Engineer: The target is translation initiation factor IF-1 from an Acidobacteriota bacterium, possibly one domain of it. The site spans strands and loops, and the binder is an antibody Fv.

Target: MTAGRGATGKLVEAVVEEELPNALFRLTLADRTQVLAHVGDKRANDFLRLLPGDRVEVRLSPYDDRRGRILRRVRQ

Starting binder: VH: QVQLLQSGAELVRPGASVTLSCKASGYTFTSSFIHWVKQTPVRGLDWIGAFHPRTEIFASNQKVKGRAILTADKSSSTAYMELRSLTSEDSAVYYCTRLKSEDRGSVWGTGTTVTVSS VL: DVLMTQTPLSLPVSLGGQASISCRSSQSLLDPFGDQRLEWYLQKPGQSPKLLIYKASNRYSGVPDRFSGSGSGTDFTLKISRVETEDLGVYYCFQSVQAPLTFGGGTKLEIK

The predicted pose of the binder on its target:
């Protein structure tokens, strides 16, 4: 039984603005949009420590324009 | 103030295509997804998909099997849905909507009735 | 897909009475952000749907406090106290935890 999962969210670069409770992060995109994000694969990213100013690669939600999933930190 | 104004009723034949429009006003069109929802008496409300005017990110329900093409024209603040290869099962009322988010309220369009008649 | 099951399908009620509508999902609606991604909508005859409740229990702007939402995980309830004629119509629950986004089948609230 195939579900209606026709689209994958877009990958974009964002900047960490602040860490929030429960391992959530507020990010700022290039267009100044703020999104709330969680770390996508917690096992692969167990040691990921993100600080304000860090650049990250984010998969944006394909239907919620204020949510995303952090995939990795982008090397500076 | 914030509005989604939809195009008028459509009467079309099976096999044809139709394009429905959804004109936004009163908010920054490019900052939010526009979602499309189908309504019939039997099935109620069915989500078709969403399209973001700025990023062009989209999602769609596999039940429409790629027949719904979602686009937008940023200069006119208008979202579009093209439905292809129409059958009588596509006869419905179609809504566009901006769903509630953290910093945006819920807005629903006025609806467009599509009738597919052989 | 997340299946949303509403009960009852039709709910007759006396004016001034109480109504209770159940919505059950085939999987948890708790998202990674800690939100229950469950909304309730009312569609009055001849109108577009209107949001009543978001995140399972928060009343949307302008919604009277006789509407209350509750529940978590897979089991959610909308309660309406002191039902008025303006409350009549079809109620839908809606999930946005994953695509495809899905609605319940609807509950028609009507006068006995």
């Amino acid at each position: 039984m195939t579900a209606g999962r026709g689209a994958t969210g877009k990958l974009v670069e964002a900047v960490v603005e602040e860490e929030l409770p429960n391992a959530l992060f507020r990010l700022t995109l290039a267009d100044r949009t703020q999104v709330l994000a969680h770390v996508g694969d917690k096992r692969a990213n167990d040691f990921l420590r993100l600080l304000p100013g860090d650049r990250v690669e984010v998969r944006l939600s394909p239907y919620d324009d204020r949510r995303g999933r952090i995939l990795r930190r982008v090397r500076q | 103030q914030v509005q989604l104004l939809q195009s008028g009723a459509e009467l079309v034949r099976p096999g044809a295509s139709v394009t429905l429009s959804c004109k936004a006003s009163g908010y920054t069109f490019t900052s939010s997804f526009i979602h499309w929802v189908k309504q019939t008496p039997v099935r109620g409300l069915d989500w078709i998909g969403a399209f973001h005017p700025r990023t062009e990110i989209f999602a769609s329900n596999q039940k429409v099997k790629g027949r719904a093409i979602l686009t937008a024209d940023k200069s006119s603040s208008t979202a579009y849905m093209e439905l292809r290869s129409l059958t009588s099962e596509d006869s419905a009322v179609y809504y566009c909507t901006r769903l509630k988010s953290e910093d945006r309220g819920s807005v629903w369009g006025t609806g467009t009735t599509v009738t597919v008649s052989s | 897909d997340v299946l949303m099951t509403q009960t009852p399908l039709s709910l007759p009620v006396s004016l001034g009475g109480q109504a209770s509508i159940s919505c059950r999902s085939s999987q948890s609606l708790l998202d990674p952000f800690g939100d229950q991604r469950l909304e309730w909508y009312l569609q009055k005859p001849g109108q577009s749907p209107k949001l009543l409740i978001y995140k399972a229990s928060n009343r949307y702007s302008g919604v009277p406090d006789r509407f209350s939402g509750s529940g978590s995980g897979t089991d959610f309830t909308l309660k309406i106290s002191r039902v008025e004629t303006e409350d009549l119509g079809v109620y839908y629950c809606f999930q946005s935890v994953q695509a495809p986004l899905t609605f319940g089948g609807g509950t028609k609230l009507e006068i006995k």

Analyst: I mark binder residues HC for heavy chain and LC for light chain, numbered sequentially along each. The site includes the target loop from S61 to R66 and strand residues such as L24, H38 and R67. All structures and binding outcomes here are computational estimates, not measurements.

Engineer: What does the first trial, LC P100T in CDR-L3, do?

Analyst: It is predicted to be harmless but no improvement, so the starting design remains the incumbent, our best so far. Neither side chain holds a steady target contact. Elsewhere, LC S96 gains a backbone hydrogen bond to target Y63, while HC D103 stops packing against target R66.

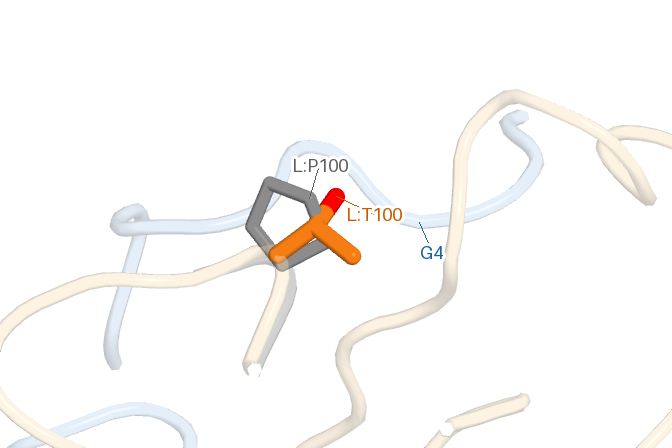
LC P100T is shown with target G4, with the old side chain gray, the new one orange and target residues blue. Throughout, dashed lines are the polar contacts of just the one model drawn; the description keeps to bonds found in a majority of the models.

Engineer: And LC F33R, in CDR-L1?

Analyst: The modelled interaction gets much weaker. The phenylalanine lies against target L24, L36, A37, H38 and R67, whereas the arginine variant has no reliable placement. A positive charge probably suits this partly hydrophobic patch poorly, especially beside target R67.

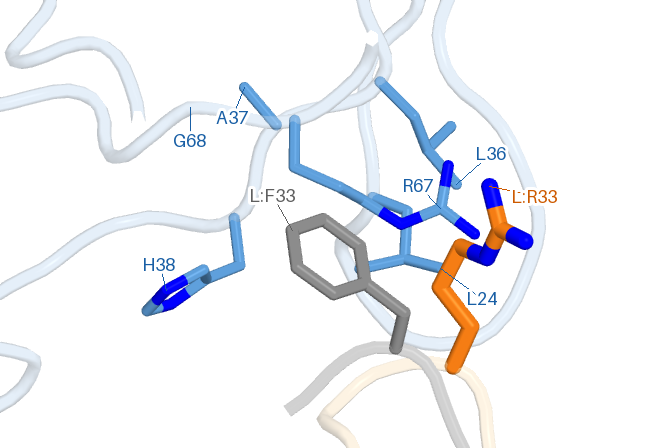
LC F33R is overlaid on the earlier pose with target L24, L36, A37, H38 and R67.

Engineer: What about HC F58K with LC S96L/A99P?

Analyst: Together they are predicted to be helpful, and this becomes the incumbent. In CDR-L3, LC S96 only grazes target Y63, but the leucine makes a backbone hydrogen bond to it. LC P99 rests against that tyrosine as the alanine does. In CDR-H2, HC position 58 brushes target A7 and P62 either way. Proline may steady CDR-L3, but no mutation can be credited individually.

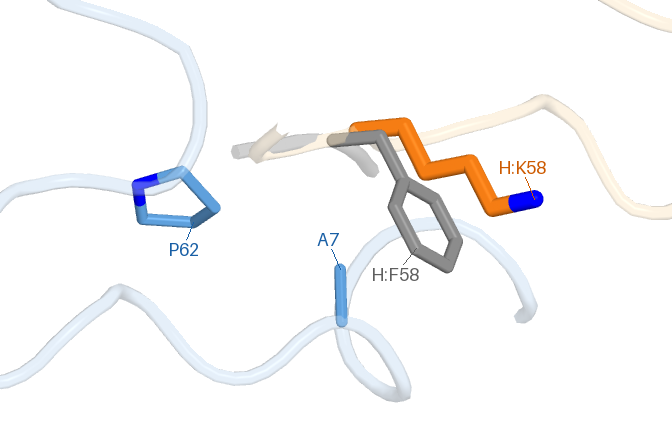
HC F58K appears with target A7 and P62.

Engineer: On that design, how does HC F33W/T55G with LC D35G fare?

Analyst: It is far less likely to bind, by the model, and its placement is uncertain. HC F33 in CDR-H1 normally lies along target P62 through D65, with a backbone hydrogen bond to D65. HC T55 skims target K10 and L60, and LC D35 forms a salt bridge with target R67. Tryptophan could crowd the target loop, or the glycines could loosen the binder's loops.

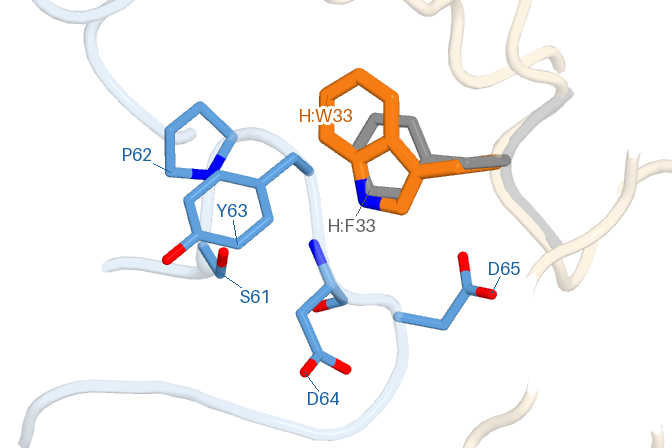
HC F33W is overlaid on the earlier pose with target S61 through D65.

Engineer: And HC F33K/D103E with LC D31W?

Analyst: That set is predicted to be very harmful. No dependable complex emerges. It replaces the ring against the target loop, lengthens the CDR-H3 acid paired with target R66, and removes a CDR-L1 acid paired with target R67. Any of these could contribute.

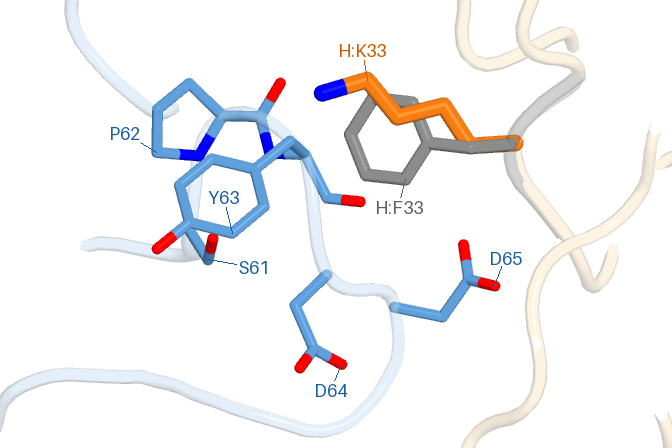
HC F33K is overlaid on the earlier pose with target S61 through D65.

Engineer: What happens with HC F33N/R104E and LC F33H?

Analyst: The modelled interaction weakens sharply, leaving no trustworthy arrangement. HC R104 sits near the like charge of target R66, so glutamate might ease repulsion. Any such benefit seems outweighed, perhaps because both packing phenylalanines become more polar.

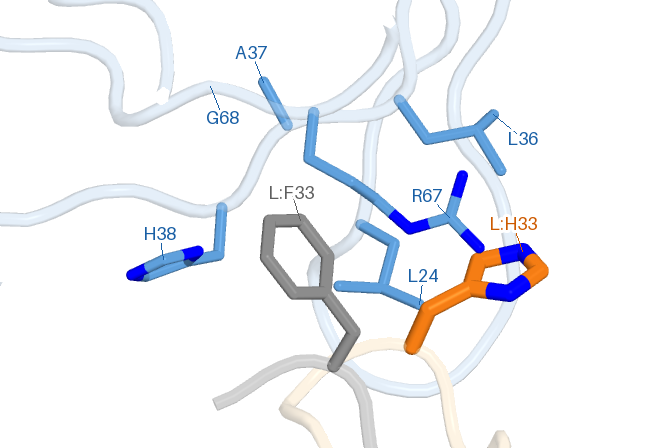
LC F33H appears with target L24, L36, A37, H38 and R67.

Engineer: How about LC R37F alone?

Analyst: Binding becomes much less likely, by the model. This CDR-L1 arginine forms a salt bridge with target D64, despite lying near target R67. Phenylalanine cannot pair with an acid, and the variant finds no convincing fit, suggesting that the bridge outweighs the repulsion.

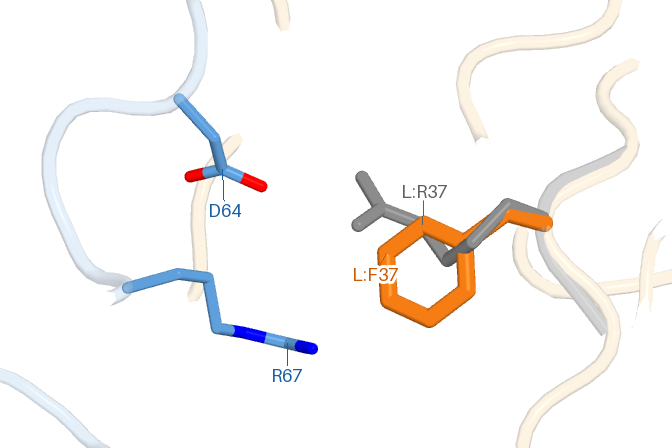
LC R37F is overlaid on the earlier pose with target D64 and R67.

Engineer: And LC D35K?

Analyst: It is predicted to be strongly harmful. The aspartate pairs with target R67, while the lysine variant cannot be placed reliably. Turning attraction into repulsion is a plausible cause.

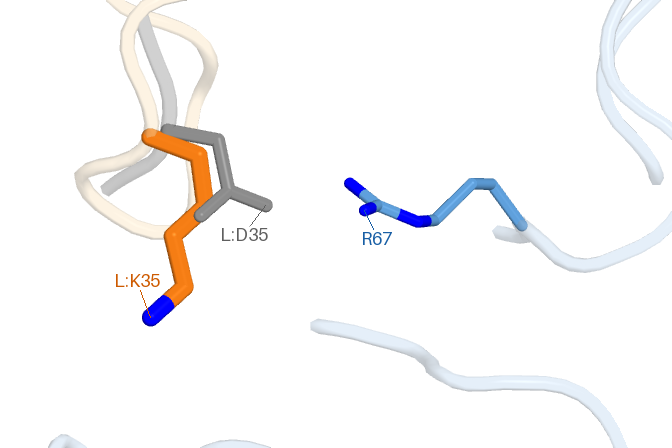
LC D35K is overlaid on the earlier pose with target R67.

Engineer: What does HC I57S do in CDR-H2?

Analyst: The modelled interaction is about unchanged, and the incumbent stays. Isoleucine sits against target K10, L60 and P62, whereas serine only skims target T8, G9, K10 and P62. HC T55 now settles against target K10, which may compensate.

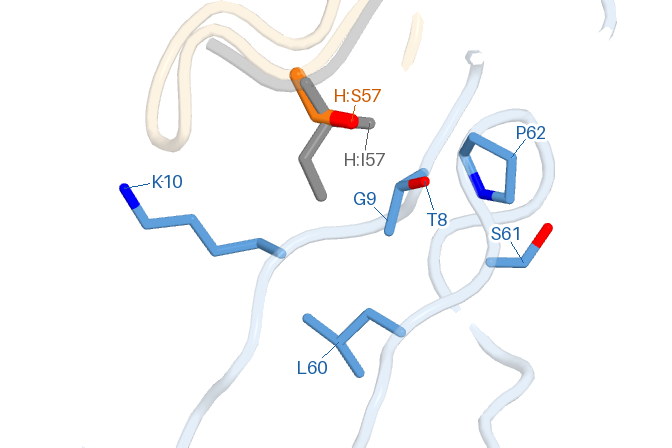
HC I57S appears with target T8 through K10 and L60 through P62.

Engineer: What about HC S101E with LC Q98D/P100T?

Analyst: This variant is far less likely to bind, by the model, and its contacts are unresolved. In the incumbent, HC S101 just reaches target R66, LC Q98 grazes target Y63, and LC P100 has no steady partner. Since LC P100T looks harmless in the starting design, suspicion falls on the added acids, though these light contacts explain little.

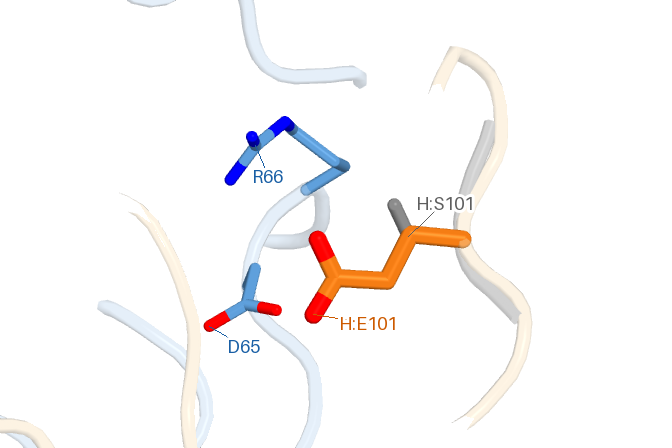
HC S101E is overlaid on the earlier pose with target D65 and R66.

Engineer: And LC L101Y, in CDR-L3?

Analyst: The modelled interaction gets far weaker. Leucine packs against target Y63, whereas tyrosine hydrogen-bonds to its backbone, and the binder shifts. HC F33 loses its packing with target P62 and D64 and its bond to D65. New contacts from HC H52, T55 and A59 do not make up for this. The larger ring probably does not fit the original arrangement.

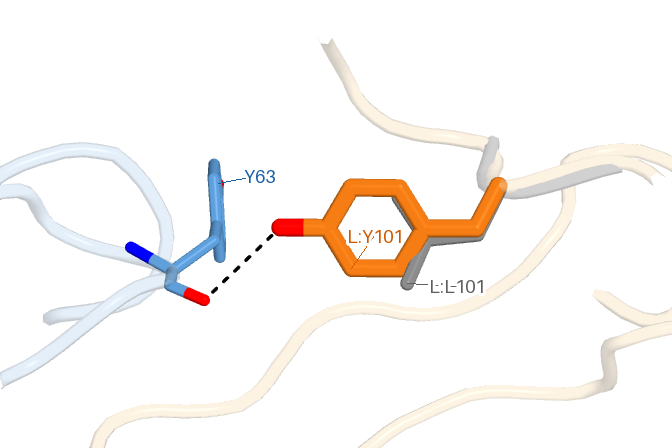
LC L101Y appears with target Y63, with the old binder overlaid on the new pose.

Engineer: How does HC I57V with LC P99Q/L101V do?

Analyst: It is predicted to be harmful. HC V57 contacts target G9 in place of K10, L60 and P62. Both LC positions still meet target Y63, with the glutamine adding a backbone hydrogen bond, and HC K58 gains one to target T8. However, HC H35 loses its bond to the target Y63 backbone, and HC F33 trades target Y63 and D64 for S61. That altered grip on the loop may be the cost.

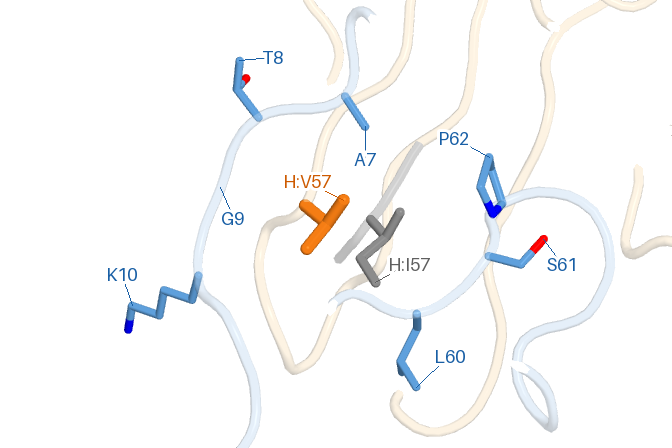
HC I57V appears with target A7 through K10 and L60 through P62.

Engineer: What about LC P32F, in CDR-L1?

Analyst: By the model, it is less likely to bind. Phenylalanine keeps proline's contact with target H38 and adds G40, while HC H52 gains target D65. The contacts do not explain the loss, but proline may help shape CDR-L1.

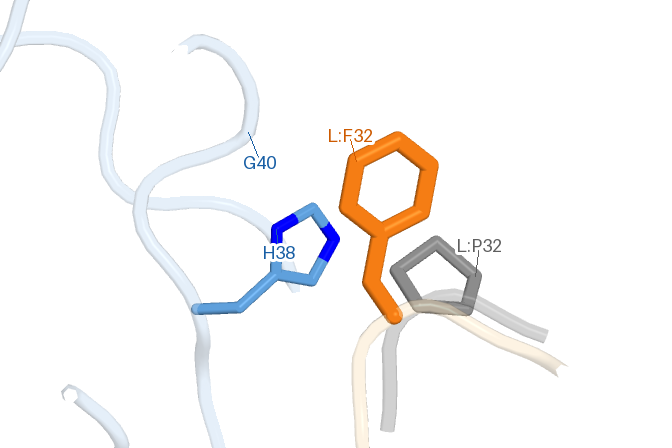
LC P32F appears with target H38 and G40.

Engineer: And HC S101I/D103S with LC D35S?

Analyst: The combination is predicted to be very harmful, and no credible placement emerges. The serines remove the acids paired with target R66 and R67, while isoleucine adds bulk where HC S101 brushes target R66. Lost charge pairing is plausible, but the trial does not isolate it.

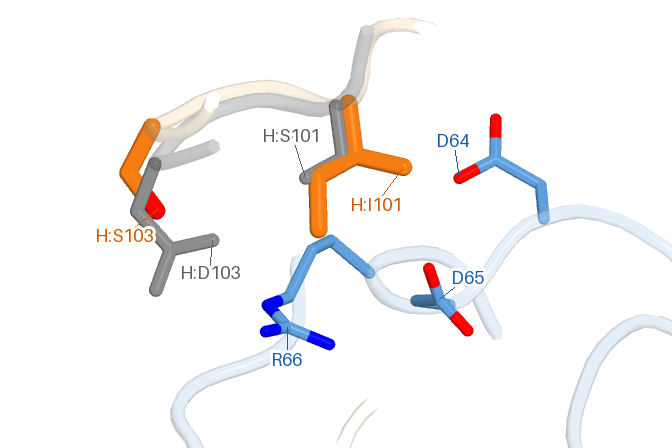
HC S101I/D103S is overlaid on the earlier pose with target D64, D65 and R66.

Engineer: What does HC T55S change?

Analyst: It is predicted to be harmless, without displacing the incumbent. This CDR-H2 threonine lightly touches target K10 and L60, and serine is equally marginal against target M1 and K10. The methyl group appears dispensable.

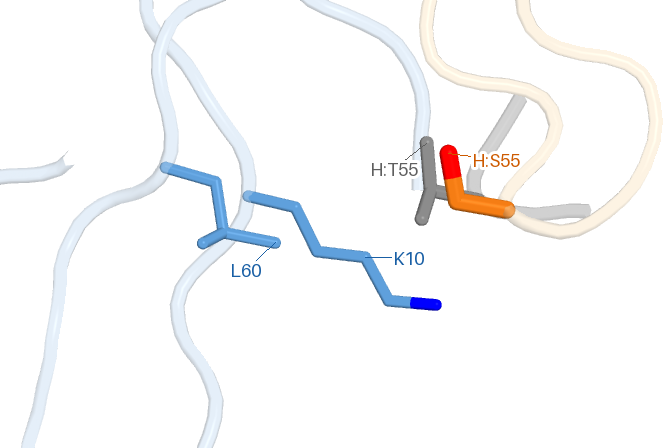
HC T55S appears with target K10 and L60.

Engineer: How about LC P100E?

Analyst: The modelled interaction gets weaker. Neither residue has a lasting target contact, yet backbone hydrogen bonds disappear from HC F33 to target D65 and from LC L96 to target Y63. Threonine is tolerated here in the starting design, so an indirect effect of glutamate seems likelier than a strict need for proline.

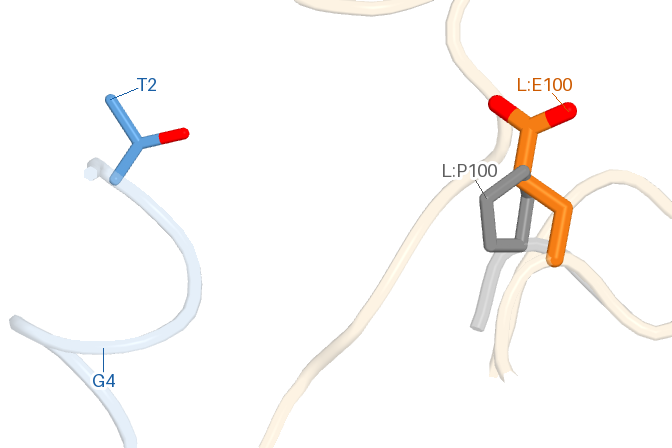
LC P100E appears with target T2 and G4.

Engineer: And HC E102D, in CDR-H3?

Analyst: The modelled interaction gets stronger, making this the incumbent. Both acids form a salt bridge with target R67, but with aspartate, LC D31 and LC D35 lose their own bridges to it. The shorter side chain may hold that arginine in a better position, although the contacts alone do not explain the gain.

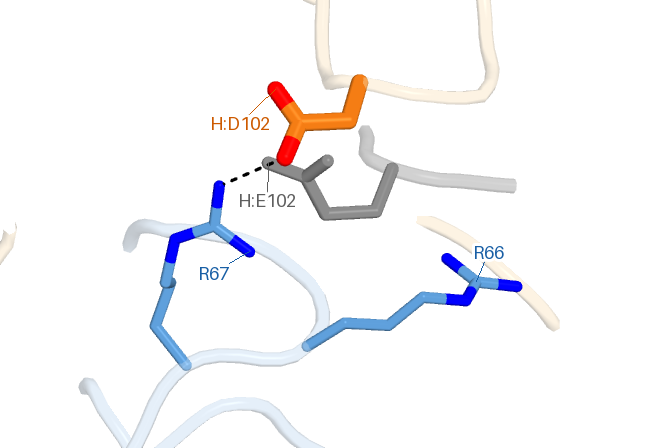
HC E102D appears with target R66 and R67.

Engineer: Which design comes out best overall?

Analyst: The one carrying HC F58K/E102D and LC S96L/A99P. By the model, it is far more likely to bind than the start, with moderate confidence in its interface.

Final binder: VH: QVQLLQSGAELVRPGASVTLSCKASGYTFTSSFIHWVKQTPVRGLDWIGAFHPRTEIKASNQKVKGRAILTADKSSSTAYMELRSLTSEDSAVYYCTRLKSDDRGSVWGTGTTVTVSS VL: DVLMTQTPLSLPVSLGGQASISCRSSQSLLDPFGDQRLEWYLQKPGQSPKLLIYKASNRYSGVPDRFSGSGSGTDFTLKISRVETEDLGVYYCFQLVQPPLTFGGGTKLEIK

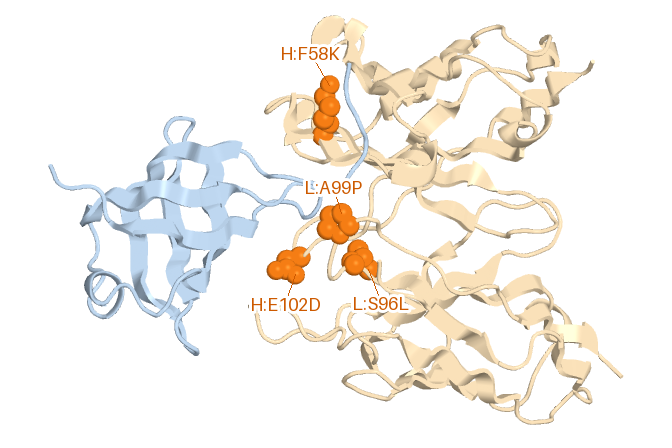
The final complex shows the target in pale blue, the binder in pale orange and the mutated side chains as orange spheres.

Engineer: So what does this target want from a binder?

Analyst: The predictions favor a close fit around target Y63 and its loop: phenylalanine at HC 33, a hydrogen-bonding histidine at HC 35, leucine at LC 101, and backbone bonds from LC L96 and V97, with LC P99 alongside. They also favor phenylalanine at LC 33 against the target patch around L24 and H38, with proline beside it at LC 32.

For charge, they favor arginine at LC 37 facing target D64, an acid at HC 103 facing target R66, and aspartate over glutamate at HC 102 facing target R67. The case for HC F33 and D103 rests on contacts and combined mutations, and that for HC H35 on contacts alone.

HC 55 and 57 each tolerate serine. The predictions argue against positive charge at LC 33 or 35, aromatic replacements at LC 32, 37 or 101, and glutamate at LC 100.